# Fitting a minibinder to a bacterial DGC domain-containing protein

This site on a bacterial DGC domain-containing protein mixes two kinds of chemistry. Aliphatic and aromatic side chains offer surface to bury, while lysines and acidic residues around them need water or polar partners. A binder has to accommodate both.

Target sequence: MKLGILPCQGACNVGNMTSKVALKYVDNEKINMVCALGLPLGIEKIIDMAKQNDKFIALNGCPMKCSSKALDKVGITGYEEIVLTSDFGIEKKQKLQ

Starting binder, 86 residues: SEKEIVDKVVDEGIDKLVDLKENGKPLPSPKEIVEFVKKKLKGFSTEQQQILIIHFHNIKIMVKNGFYEKEFIKELKEIVKDSVLN

Modelled complex:
């Protein structure tokens, strides 16, 4: 079984937190960090690799839900959605913290 | 020491997630995870607390979906400890 994780990789503090956390998992052979830009760009190889995962975590920093929207766009459903601001009360800031 | 507290809290938190899953009991809500971390890491930086909260919820999702083999969990504990401290 393989787990996909898609951090939104946004420029704000909460976006950077999604990347910081997800990057810690990349050496684990059961966890695949998916390229955030490849999905909305429609890159077929990235989409095909993403679809090899049995489950996804859509790790969104804020309510724009860019990670979730990217998965929706390529027809990946049933992912677990996380929104750092809404789910954990983490404050979005204009600058990196 | 800071390292000793983080090691203990990470082990305790992840072991509790696996125990709840194995016993068919409800896994904690996002609010319960936040409260646990804020209590156990009282006095730690906001960033350290937030990093652990996110990891615990990610691991809750992993455990919920059957990703909790013993060796996998052992690796996750070390990943999370390193992430909080560094």

The binder meets the site mainly through helices 3 and 4. All structures and outcomes here come from computational prediction, not measurement. Each variant makes substitutions in the running best binder, initially the starting design.

## 1. Ile61Met and Leu76Ile

Ile61 in binder helix 3 packs against target Ile57, Glu80 and Ile82, while Leu76 in helix 4 meets target Tyr25. With both substitutions applied, predicted binding is reduced, and neither is kept.

The new side chains retain those partners, but binder Asn58 loses its contacts. Changing hydrophobic shape may disturb neighboring packing, though either substitution could be responsible.

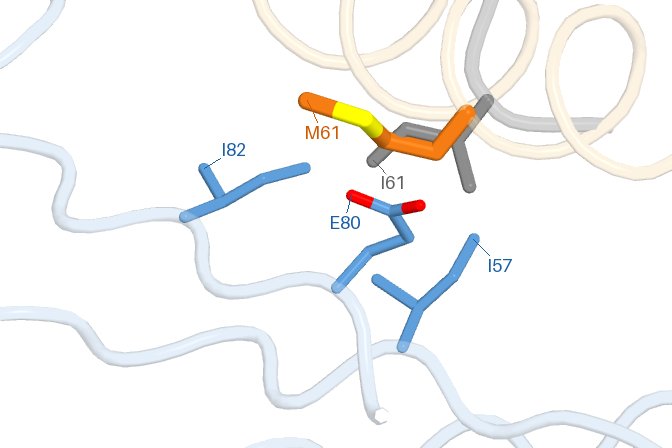
Ile61Met beside target Ile57, Glu80 and Ile82, with the old side chain gray, the new one orange and target residues blue. Dashes in these pictures mark polar contacts in a single prediction; the text counts only contacts that most of the models share.

## 2. Ile54Ala, Asn58Thr, Phe72Tyr and Glu75Gln

In helix 3, Ile54 sits among target Met17, Val21, Leu84, Phe88 and Ile90, and Asn58 hydrogen-bonds to target Tyr25. In helix 4, Phe72 covers target Asn28, Lys30 and Ile31, and Glu75 hydrogen-bonds to that Asn28. These substitutions bring modelled binding down from the running best.

Ala54 and Gln75 only graze the target, Thr58 lacks the hydrogen bond, and Tyr72 loses target Lys30. Alanine probably underfills the hydrophobic patch, although its share is not isolated.

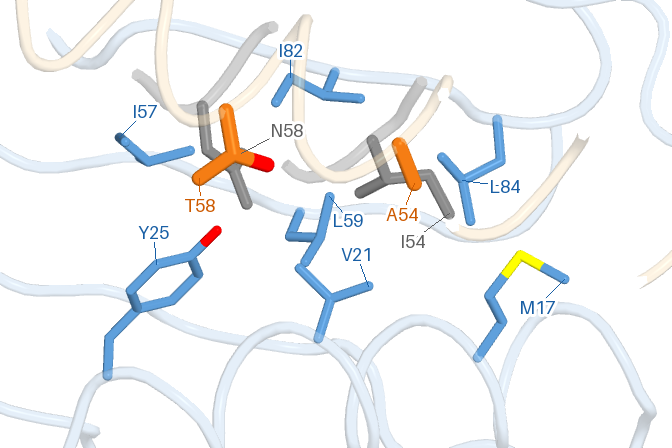
Asn58Thr and Ile54Ala near target Met17, Val21, Tyr25 and Leu84.

## 3. Ile54Glu

Glutamate alone now replaces the isoleucine facing that five-residue patch. The binder with Ile54Glu is a far weaker predicted hit than the running best.

No reliable bound arrangement emerges. A likely reason is the cost of stripping water from a carboxylate among nonpolar side chains.

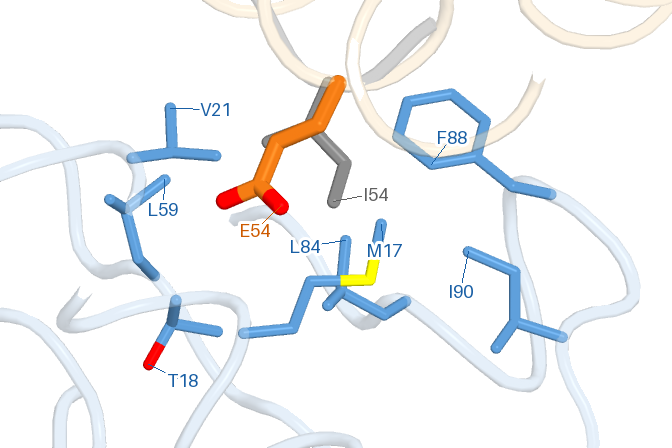
Ile54Glu with target Met17, Val21, Leu84, Phe88 and Ile90.

## 4. Ile53Val

Ile53 in helix 3 leans on target Phe88. With Ile53Val applied, binding is expected to be maintained, and the running best stays.

Valine still reaches the ring, suggesting that isoleucine's extra carbon adds little here.

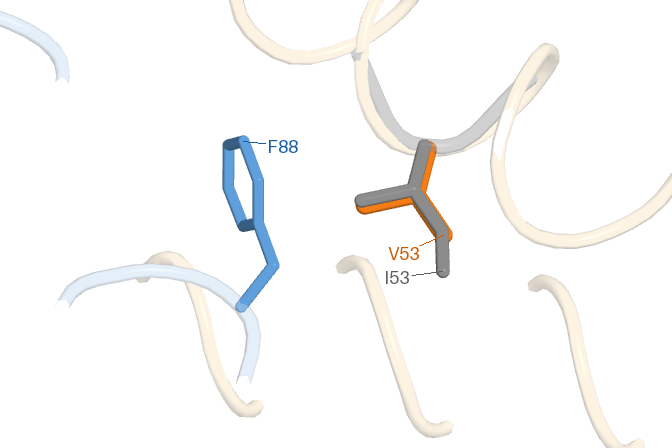
Ile53Val beside target Phe88.

## 5. Gln50Glu

Gln50 in helix 3 lies against target Met17 and Ile90. Gln50Glu on the binder sends computed binding up, making this the running best.

The similarly shaped glutamate keeps both partners, while binder Ile51 loses contact with target Lys20. Negative charge may suit this lysine-rich target, but no new salt bridge explains the gain.

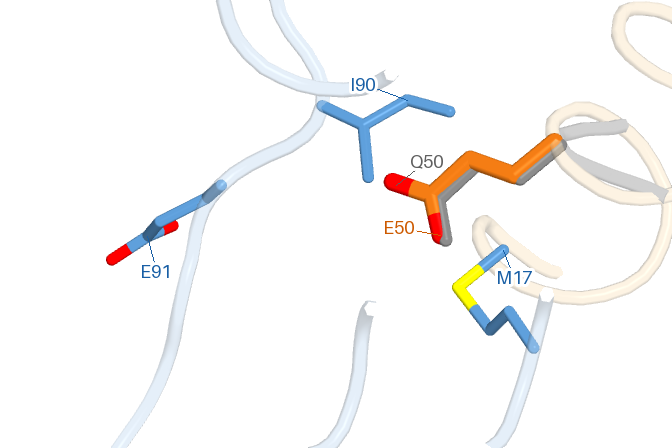
Gln50Glu near target Met17, Ile90 and Glu91.

## 6. Val34Ala and Glu69Asp

Val34 in helix 2 touches target Phe88, and loop residue Glu69 forms a salt bridge with target Lys30. This binder is a weaker predicted hit than the running best.

Asp69 preserves the bridge, but Ala34 scarcely reaches Phe88, and binder Ile54 loses that ring. Thinner packing may contribute, though the two substitutions are not separated.

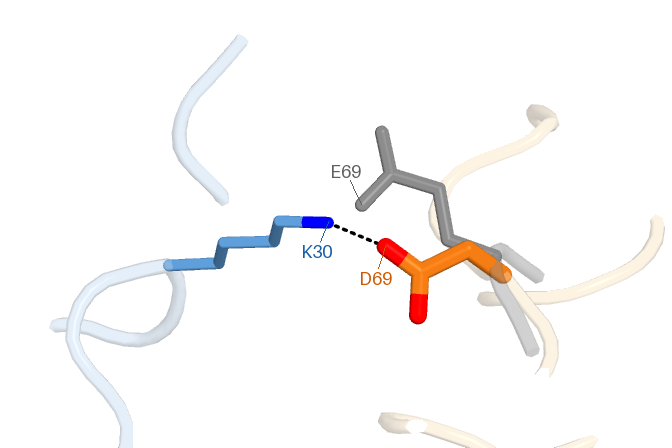
Glu69Asp beside target Lys30.

## 7. Met62Ile

Met62 in helix 3 spans target Leu3, Tyr25 and Ile31. With Met62Ile applied, modelled binding is reduced.

Ile62 and binder Asn58 both lose Tyr25, and binder Ile61 loses target Ile82. A side chain branched near the backbone probably fits this space less well than flexible methionine.

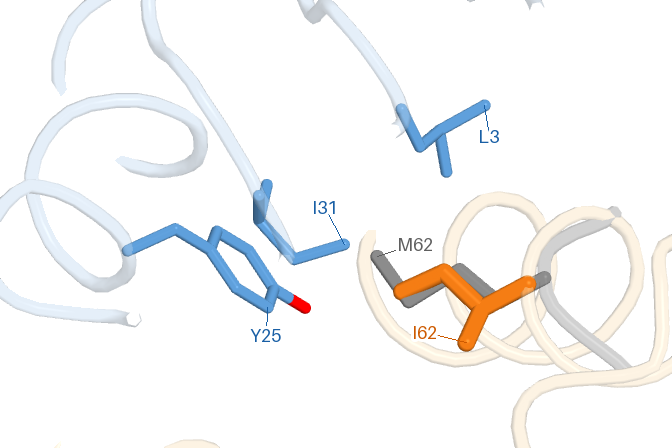
Met62Ile among target Leu3, Tyr25 and Ile31.

## 8. Ile54Leu, Glu69Ser, Phe72Met and Ile79Gln

Ile54 fills the hydrophobic patch, Glu69 and Phe72 both meet target Lys30, and Ile79 in helix 4 touches target Lys24 and Tyr25. With these substitutions, predicted binding falls far below the running best.

Leu54 reaches only target Met17, Val21 and Leu84. Ser69 and Met72 let go of Lys30, and Gln79 loses Tyr25. Several losses may add up here.

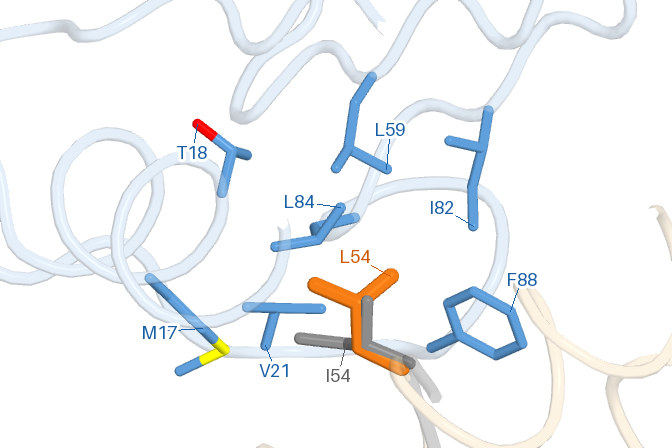
Ile54Leu near target Met17, Val21, Leu84 and Phe88.

## 9. Val34Tyr, Glu50Leu, Phe67Ile and Glu75Lys

Val34 contacts target Phe88, Glu50 target Met17 and Ile90, and Glu75 target Asn28. Loop residue Phe67 covers target Met1, Lys2 and Leu3. The resulting binder is a far weaker computed hit than the running best.

It cannot be placed on the target with confidence, so contacts cannot show which change in size or charge is responsible.

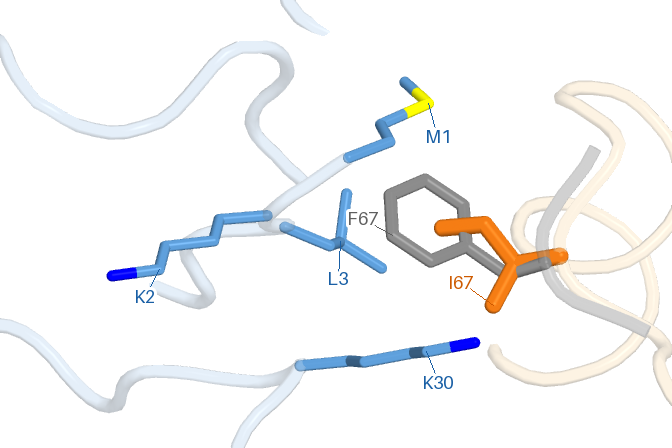
Phe67Ile with target Met1, Lys2, Leu3 and Lys30.

## 10. Glu47Val and Ile54Leu

Glu47 in helix 3 pairs with target Lys20, two turns from Ile54 in the hydrophobic patch. With both substitutions applied, predicted binding is greatly reduced.

The bound geometry is uncertain. Valine cannot form the salt bridge, and leucine's different branching may suit the patch poorly.

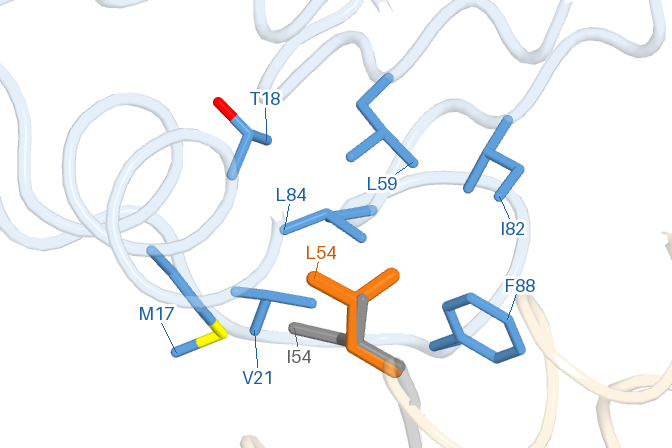
Ile54Leu beside target Met17, Val21, Leu59 and Leu84.

## 11. Ile54Leu and Lys64Tyr

The same substitution at the patch now accompanies replacement of Lys64, which bridges from helix 3 to target Glu80. Modelled binding is sharply down against the running best.

Leu54 holds only target Val21 and Leu84, and Tyr64 just brushes Glu80. Repeated large losses implicate leucine at 54, although it has not been tested alone.

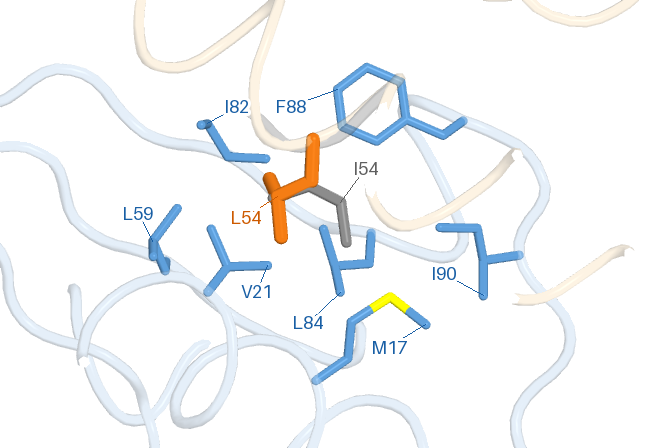
Ile54Leu among target Met17, Val21, Leu84, Phe88 and Ile90.

## 12. Lys16Leu and His57Ser

Lys16 in helix 1 has no lasting target contact, while His57 in helix 3 rests on target Ile82 and Phe88. The binder with both substitutions is a stronger predicted hit and becomes the running best.

Leu16 stays off the interface, and Ser57 touches only Phe88. Binder Lys64 adds packing against target Glu80, while binder Ile54 loses Phe88. Serine might let the helix settle differently, but the contacts do not clearly explain the gain.

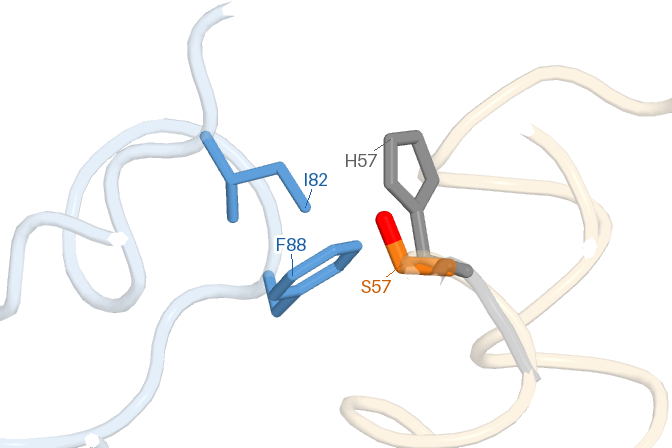
His57Ser beside target Ile82 and Phe88.

## 13. Asn58Ile, Asn65Leu, Glu69Asp and Phe72Leu

Asn58 hydrogen-bonds to target Tyr25. Asn65, also in helix 3, touches target Lys55 and hydrogen-bonds to target Glu80. Glu69 bridges to target Lys30, and Phe72 covers target Asn28, Lys30 and Ile31. Together the substitutions move computed binding up, and all four are carried forward.

Ile58 packs against Tyr25 and Leu65 against Lys55, without the hydrogen bonds. Asp69 disengages, Leu72 only skims Asn28, and binder Met62 keeps just target Leu3, but binder Phe67 now reaches Lys30 and Ile31. Nonpolar side chains may be cheaper to bury than the two amides, though no single substitution can take the credit.

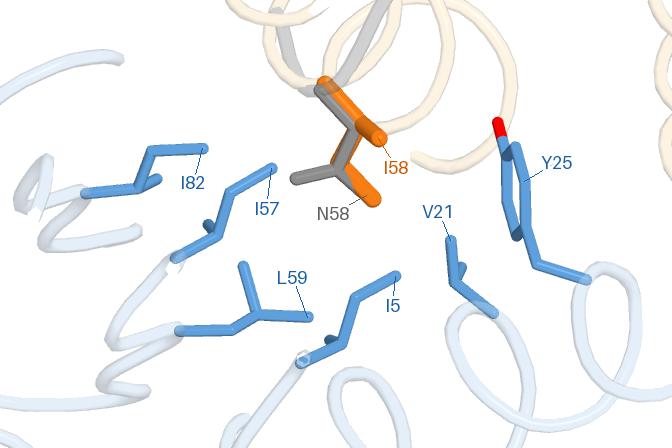
Asn58Ile near target Val21, Tyr25, Ile57 and Leu59.

## 14. Glu47Tyr and Ile59Val

Glu47 bridges to target Lys20, and Ile59 in helix 3 lightly touches target Tyr25. With both substitutions applied, predicted binding is maintained, and neither is adopted.

Tyr47 lies against target Met17 and hydrogen-bonds to Lys20, perhaps offsetting the lost salt bridge. Val59 remains peripheral.

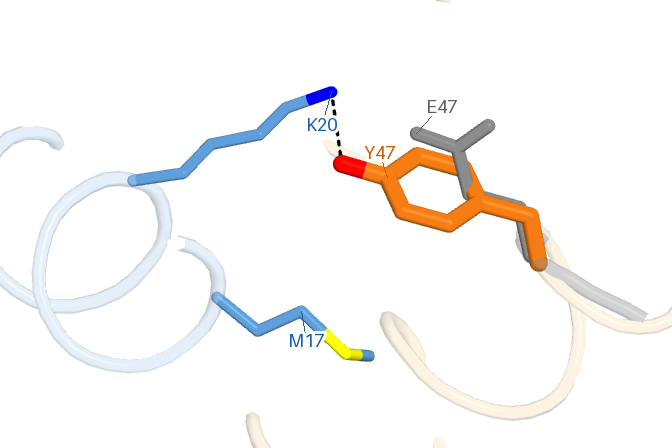
Glu47Tyr beside target Met17 and Lys20.

## 15. Ile5Lys and Glu47Tyr

Binder Ile5 in helix 1 makes no persistent target contact, and Glu47 again starts paired with target Lys20. These substitutions leave modelled binding level with the running best, which stays.

Lys5 finds no partner, and Tyr47 touches only target Met17. Its hydrogen bond therefore seems dispensable.

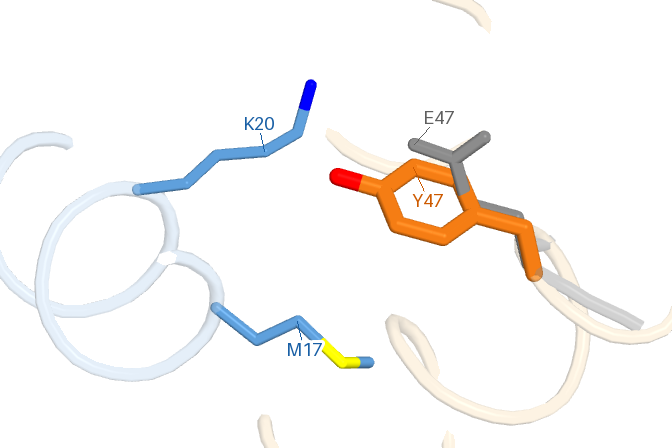
Glu47Tyr with target Met17 and Lys20.

## 16. Glu50Val, Ile54Leu, Glu75Arg and Ser83Asp

Glu50 and Ile54 share target Met17 and Ile90. In helix 4, Glu75 bonds to target Asn28, and Ser83 touches target Lys24. This binder is a far weaker predicted hit than the running best.

Arg75 and Asp83 gain salt bridges to target Asp27 and Lys24, respectively, and Val50 keeps its partners. However, Leu54 misses Ile90, and binder Glu47 loses its bridge. The new charge pairs apparently cannot compensate, with leucine again a suspect.

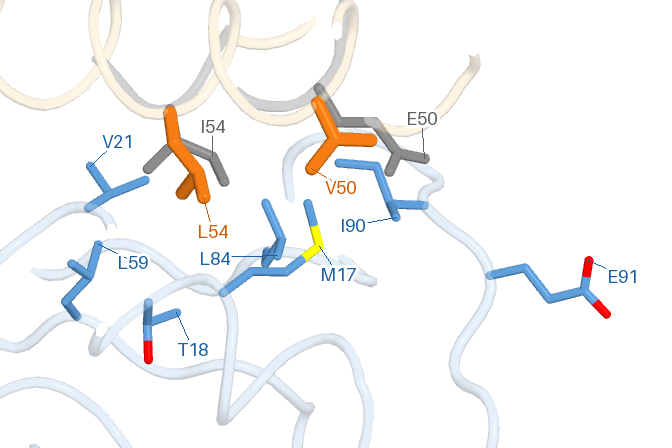
Ile54Leu and Glu50Val near target Met17, Val21, Leu84 and Ile90.

## 17. Glu47Tyr

Tyrosine alone replaces the glutamate paired with target Lys20. With this substitution applied, computed binding is maintained, so Glu47 stays.

The ring packs against target Met17 and Lys20, suggesting a roughly even trade between charge pairing and surface burial.

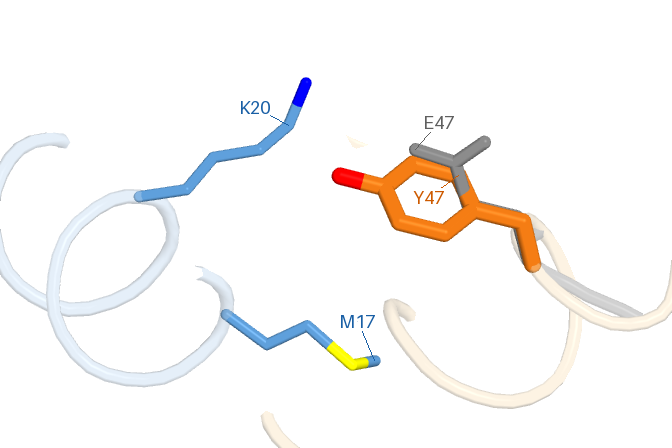
Glu47Tyr next to target Met17 and Lys20.

## 18. Phe36Ile

Phe36 in helix 2 has no consistent partner on the target. Phe36Ile leaves predicted binding flat against the running best and is not kept.

Isoleucine also stays clear of the target, which probably explains the neutral result.

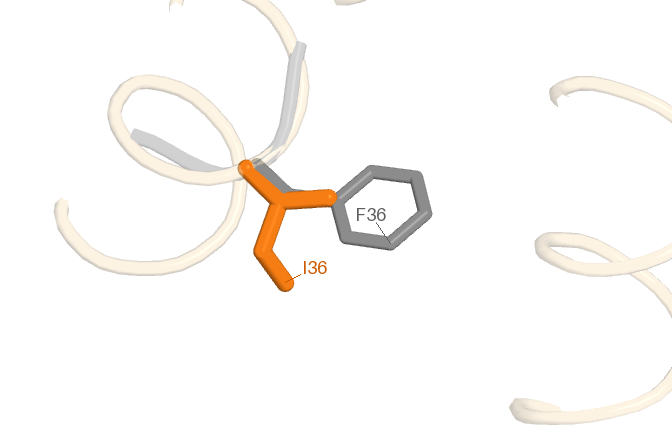
Phe36Ile, with no target residue near enough to draw.

## 19. Ser1Gly and Glu47Tyr

Ser1, at the binder's amino terminus, has no stable target contact, while Glu47 pairs with target Lys20. The binder with both substitutions is a comparable predicted hit to the running best and does not replace it.

Gly1 remains unengaged. Tyr47 meets target Met17 and hydrogen-bonds to Lys20, apparently another even exchange.

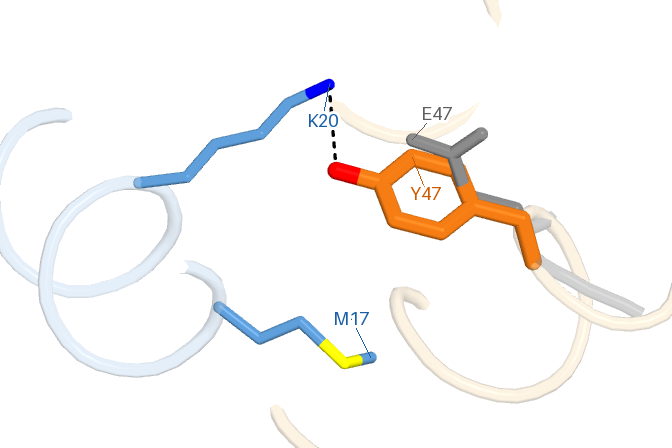
Glu47Tyr alongside target Met17 and Lys20.

## What this target wants from a binder

The best design is variant 13, carrying Lys16Leu, Gln50Glu, His57Ser, Asn58Ile, Asn65Leu, Glu69Asp and Phe72Leu. Its predicted binding is far better than the starting design's, and its interface is modelled with confidence.

Final sequence: SEKEIVDKVVDEGIDLLVDLKENGKPLPSPKEIVEFVKKKLKGFSTEQQEILIIHFSIIKIMVKLGFYDKELIKELKEIVKDSVLN

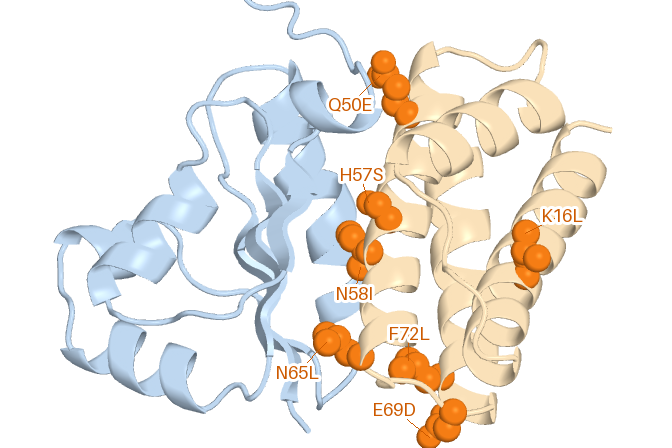
The final complex, with the target pale blue, the binder pale orange and side chains that differ from the start as orange spheres.

The predictions favor an interface carried by binder helix 3, with Ile54 against target Met17, Val21, Leu84 and Ile90. Binder His55 and Ile58 meet target Tyr25, while the binder's Ile61, flexible Met62 and aromatic Phe67 extend the nonpolar surface. Glutamate is preferred to glutamine at binder position 50. A small residue at 57 and aliphatic residues at 58 and 65 are supported only as parts of combinations.

Around this core, the best model pairs binder Glu47, Lys64 and Asp82 with target Lys20, Glu80 and Lys24, respectively. Tyrosine serves about equally well at binder position 47, as does valine at 53.

The predictions disfavor glutamate at 54 and isoleucine at 62, along with every combination placing alanine or leucine at 54. They favor preserving the shape of the hydrophobic core over adding salt bridges at its edge.